# Single-residue edits to a nanobody designed against holo-[acyl-carrier-protein] synthase

The target was holo-[acyl-carrier-protein] synthase from Eubacteriales.

Target sequence: MIYGIGVDMVDISEFENLVKKLGKCFIEATFTKKEVELSVQHPEPIRFLAERFAVKEAVFKAIAHHTKAKTFDFRIVETLDDEARKPYVSINDSFKLIVEEAGICSIMVSLAKEKDYTIAFVIAQGA

Starting nanobody (VHH), numbered sequentially along the chain: QVQLQESGGGLVQAGGSLRLSCAASGSSISGMVVDWDRQAPGKQRELVATILPFNRTLYADSVKGRFTISRDNAKNTVYLQMNSLKPEDTAVYYCNALDISALGGGGDYWGQGTQVTVSS

All structures and binding effects described here were predicted by computation, and none was measured.

## 1. I100T

The I100T variant ranked about level with its parent, the starting design, and the edit was not kept. It replaced a hydrophobic CDR3 side chain with a smaller one that was still β-branched but carried a hydroxyl. Neither nanobody could be placed reliably on the target, so no contacts could be compared.

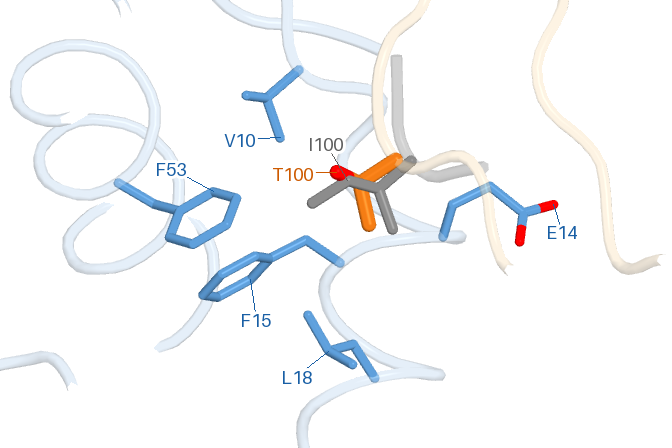
Binder edit I100T, with the old side chain in gray, the new one in orange, and target V10, E14, F15, L18 and F53 in blue. The close-ups each come from a single predicted structure, whose polar contacts are dashed; the text goes by what most predictions agree on, which may be fewer bonds.

## 2. A102M

With A102M, computed binding went down. This CDR3 edit exchanged a methyl group for a long, flexible thioether side chain. The position may have had little room for extra bulk, but the binding mode was uncertain both before and after the edit, so no particular clash could be identified.

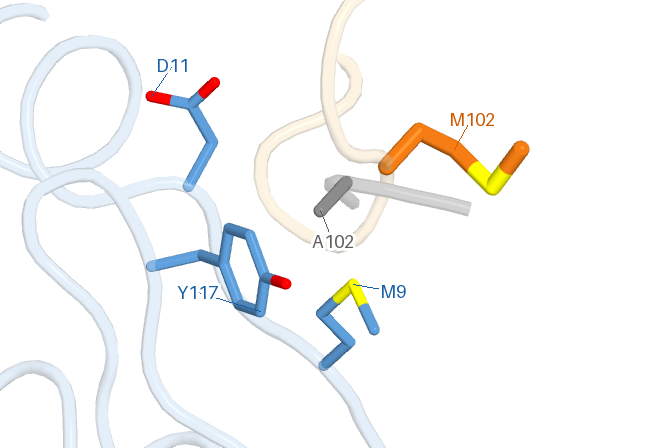
Binder edit A102M with target M9, D11 and Y117.

## 3. I100A

I100A ranked lower than the parent, which was still the starting design. Alanine removed most of the side chain, whereas threonine had preserved its branched base at no evident cost. Some bulk at position 100 may therefore have been useful, although there was no dependable complex in which to check this.

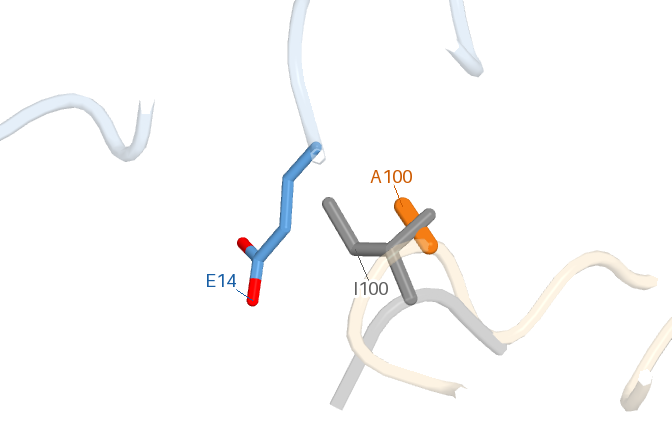
Binder edit I100A with target E14, the parent overlaid on the variant's pose.

## 4. F54E

The CDR2 edit F54E was computed to be unfavorable and was discarded. It put a charged carboxylate in place of an aromatic ring, an exchange that is usually costly where a side chain has to be buried. That explanation remained tentative, because neither parent nor variant had a well-defined position on the target.

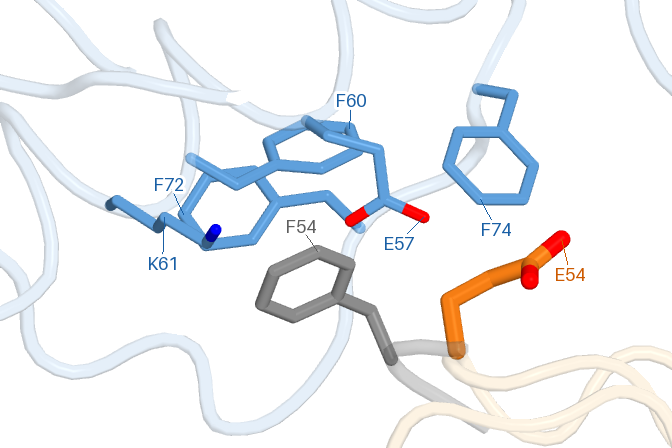
Binder edit F54E with target E57, F60, K61, F72 and F74.

## 5. A102G

A102G ranked higher and became the new parent. Unlike the starting design, this variant was modelled confidently on the target, with G102 of CDR3 just grazing the target strand residues M9 and D11. Such light contact did not itself explain the gain. Glycine has no side chain and can adopt backbone angles that strain other residues, so it may have let the loop settle against the strand. This reading also fitted the earlier loss with methionine.

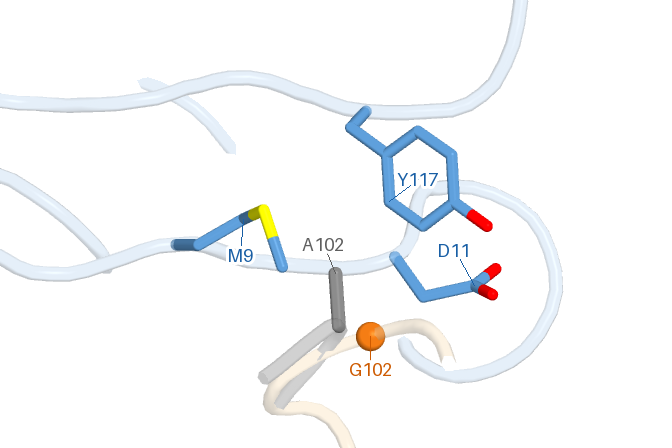
Binder edit A102G with target M9, D11 and Y117.

## 6. G102S

G102S sent computed binding down sharply, and glycine was retained. The parent's G102 had lain beside target M9 and D11, whereas the serine variant could no longer be positioned with any certainty. Alanine, methionine and serine had now all fared worse than glycine, directly or by way of the starting design. They differ in size and polarity, which suggested that the difficulty lay in having any side chain here.

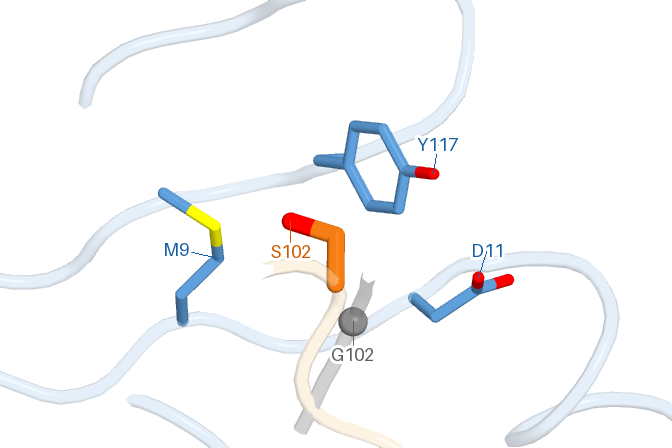
Binder edit G102S with target M9, D11 and Y117.

## 7. L58F

L58F left the ranking essentially unchanged and was not carried forward. In the parent, L58 of CDR2 rested on target F26. The larger ring kept that contact and also reached target L22, C25 and A29 on the helical surface, while binder L52 gained packing against target F53.

Elsewhere, binder D37 lost its salt bridge to target K21, and binder L47 and I100 lost their packing on target L22 and F15, respectively. The gains and losses plausibly offset each other, so that a broader local contact did not make a better interface overall.

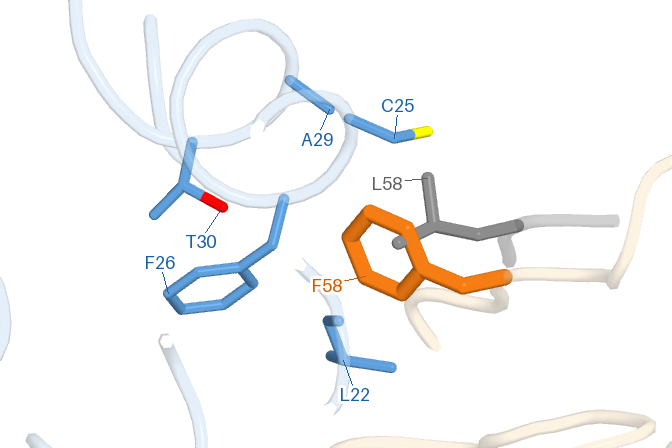
Binder edit L58F with target L22, C25, F26, A29 and T30.

## 8. L58A

The L58A variant ranked far lower than the parent. Leucine had packed against target F26, and with alanine no reliable complex was obtained. A methyl group was probably too short to cover that aromatic surface. Taken with the neutral phenylalanine result, this implied that position 58 needed a substantial hydrophobic side chain and that leucine was already large enough.

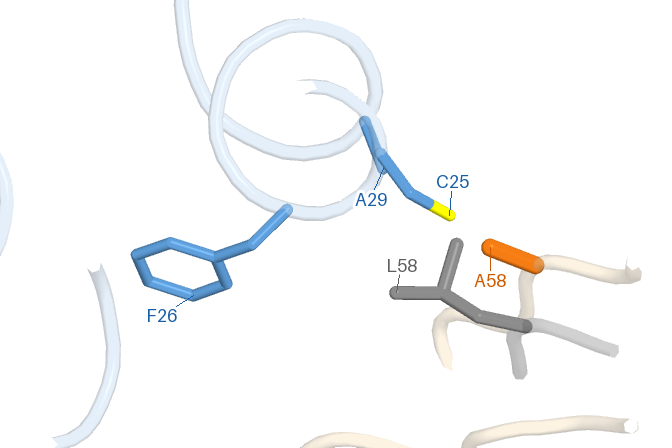
Binder edit L58A with target C25, F26 and A29.

## 9. L103F

Computed binding held steady with L103F, and the parent kept its leucine. L103 of CDR3 had only brushed target M9, whereas phenylalanine packed against both target D8 and M9. Neighboring binder G102 also gained a main-chain hydrogen bond with the backbone of target M9. The contacts did not explain why these additions brought no benefit.

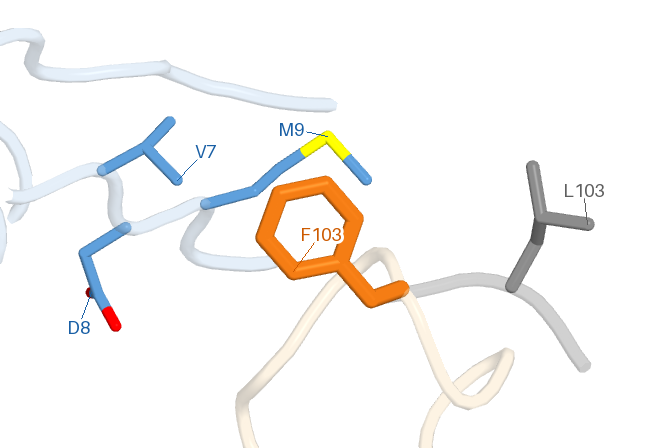
Binder edit L103F with target V7, D8 and M9, the parent overlaid on the variant's pose.

## 10. N96Q

N96Q was computed to be neutral and was not adopted. N96 of CDR3 formed a hydrogen bond to target K21, and glutamine did the same. The amide sat one methylene farther from the backbone, a difference that the flexible lysine could presumably absorb.

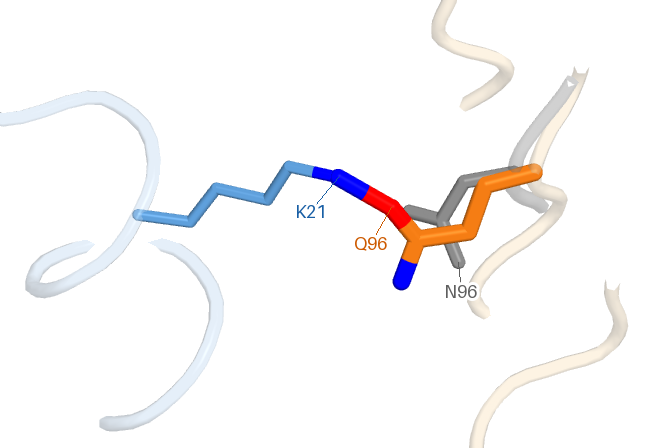
Binder edit N96Q with target K21.

## 11. P53Y

For P53Y, the ranking fell below that of the parent. P53 of CDR2 had made only marginal contact with target E57 and F74, and the placement of the tyrosine variant was uncertain. Proline may have held the loop in a useful shape, or the phenol ring may have been too large for the space. This variant could not separate the two possibilities.

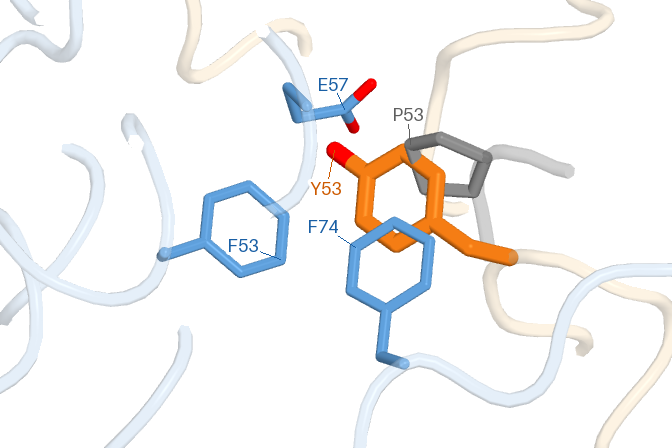
Binder edit P53Y with target F53, E57 and F74.

## 12. R56Q

With R56Q, computed binding went up by a large margin, making A102G+R56Q the parent. R56 of CDR2 had placed its positive charge close to target R75. Glutamine removed that pairing, hydrogen-bonded to the backbone of target A29 and F74, and packed against target D73 and F74. Nearby, binder L52 gained packing on target F74, as did binder N55 on target T71.

The improvement probably combined relief of charge repulsion with a closer fit of CDR2. A neutral amide can both donate and accept hydrogen bonds, which suits exposed backbone next to a basic residue.

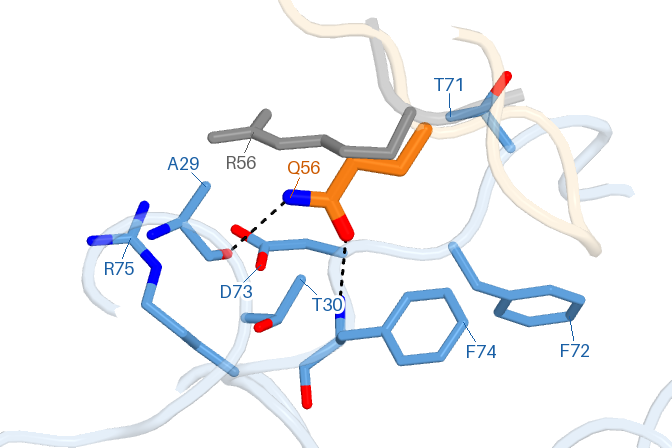
Binder edit R56Q with target A29, T30, T71, F72, D73, F74 and R75.

## 13. L103W

L103W ranked alongside the new parent and was not kept. In this background L103 already packed against target M9, and tryptophan did so without finding another partner. As with phenylalanine earlier, a larger aromatic side chain was tolerated but unrewarded, suggesting that leucine covered the useful hydrophobic surface at this part of the strand.

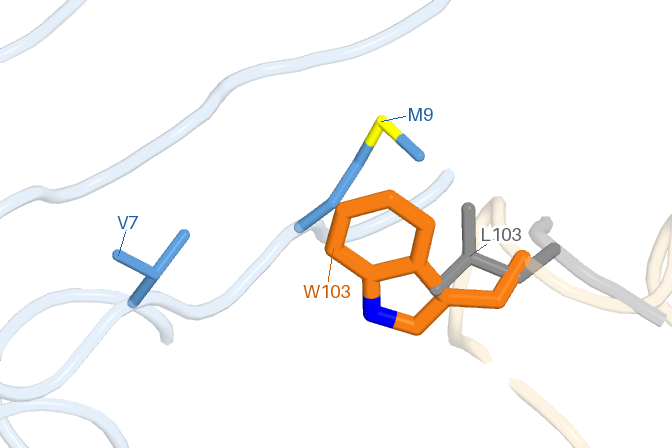
Binder edit L103W with target V7 and M9.

## 14. D99Y

D99Y was computed to be unfavorable, so aspartate stayed. Both the old and the new CDR3 residue made only glancing contact with target E14, and binder S101 gained a hydrogen bond to the backbone of target M9. These contacts did not account for the decline. An effect on loop shape or the cost of an exposed aromatic ring was possible, but neither was established.

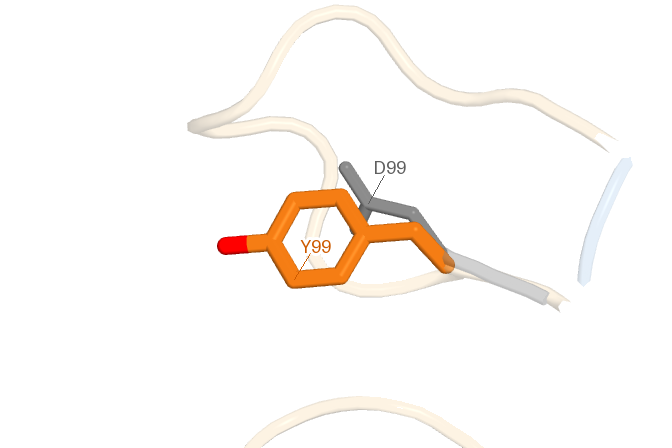
Binder edit D99Y, with no target residue near enough to be drawn.

## 15. I100M

On introducing I100M, computed binding went down, and the edit was dropped. I100 formed a backbone-to-backbone hydrogen bond with target D11 and packed among target E14, F15, L18 and F53. Methionine retained all of these partners, so the contacts alone did not explain the loss. Compact, β-branched isoleucine may have fitted the site better while giving up less flexibility. That would agree with threonine being neutral and alanine unfavorable, although those edits were made before the complex was well defined.

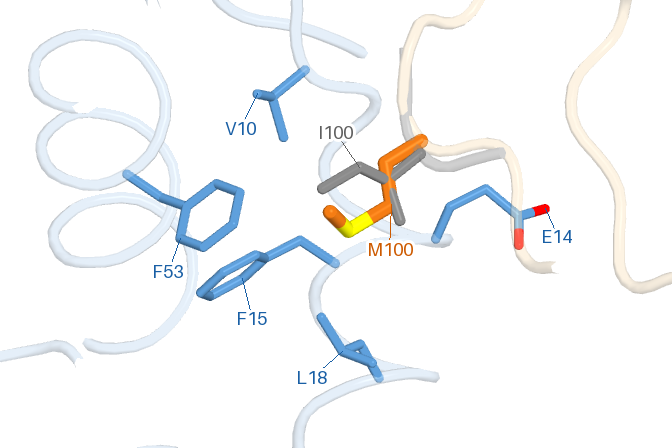
Binder edit I100M with target V10, E14, F15, L18 and F53.

## 16. L98K

The L98K variant ranked higher than the parent and replaced it. L98 of CDR3 had packed against target L18, and lysine preserved that contact, presumably through its aliphatic stem. However, its positive charge lay near target K21, and binder F54 lost its packing on target K61, so the contacts offered no clear reason for the gain. One possibility was that a charged tip suited a partly exposed position, with the binder's acidic D35 and D37 tempering the repulsion.

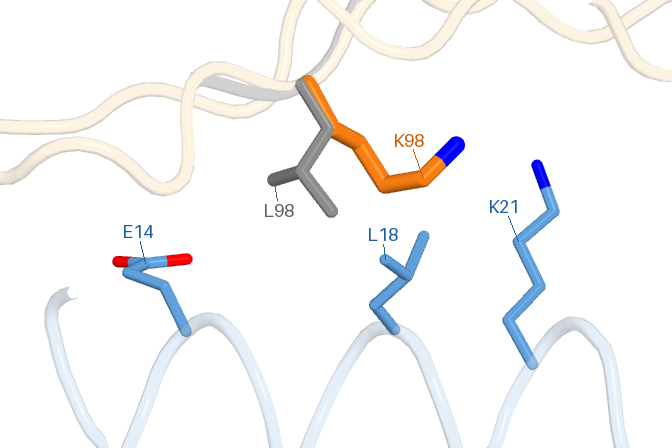
Binder edit L98K with target E14, L18 and K21.

## Final design and predicted preferences of the target

The best design was A102G+R56Q+L98K. It ranked far higher than the starting nanobody, and its interface was predicted with confidence.

Final sequence: QVQLQESGGGLVQAGGSLRLSCAASGSSISGMVVDWDRQAPGKQRELVATILPFNQTLYADSVKGRFTISRDNAKNTVYLQMNSLKPEDTAVYYCNAKDISGLGGGGDYWGQGTQVTVSS

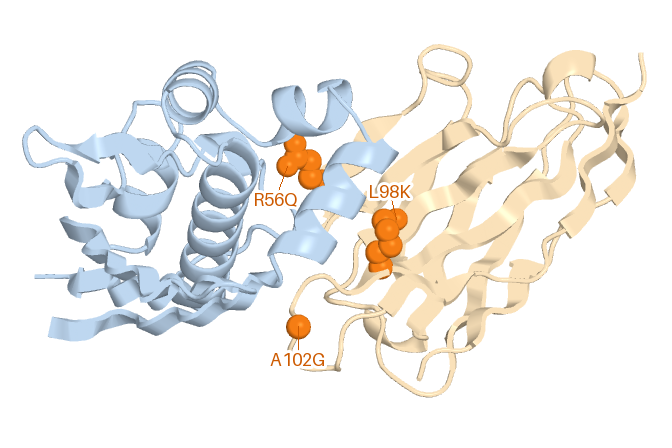
The whole final complex, with the target in pale blue, the binder in pale orange, and side chains that differ from the start as orange spheres.

In CDR3, the predictions favored glycine at 102 beside the target strand, and isoleucine at 100, which paired with the backbone of target D11 and packed against target E14, L18 and F53. Leucine at 103 sufficed to cover target M9, and lysine was preferred to leucine at 98, next to target L18. Target K21 was held by an amide at binder position 96 and by salt bridges from binder D35 and D37, which were never varied.

In CDR2, the predictions favored a neutral amide at 56 for bonding to the target backbone, proline over tyrosine at 53, and a sizeable hydrophobic residue at 58 against target F26. Aromatic F54 lay among target E57, F60, F72 and F74, with a main-chain hydrogen bond to target F72. Unedited binder residues completed the hydrophobic face: V33 on target L18, L47 and T50 on target L22, and L52 on target F26 and F74.

The predictions disfavored every side chain tried at binder position 102, arginine at 56 near target R75, glutamate at 54, tyrosine at 99, methionine at 100, and truncation of 58 or 100 to alanine. Enlarging the leucines at 58 or 103 to aromatic residues brought no computed advantage, even where it added contacts.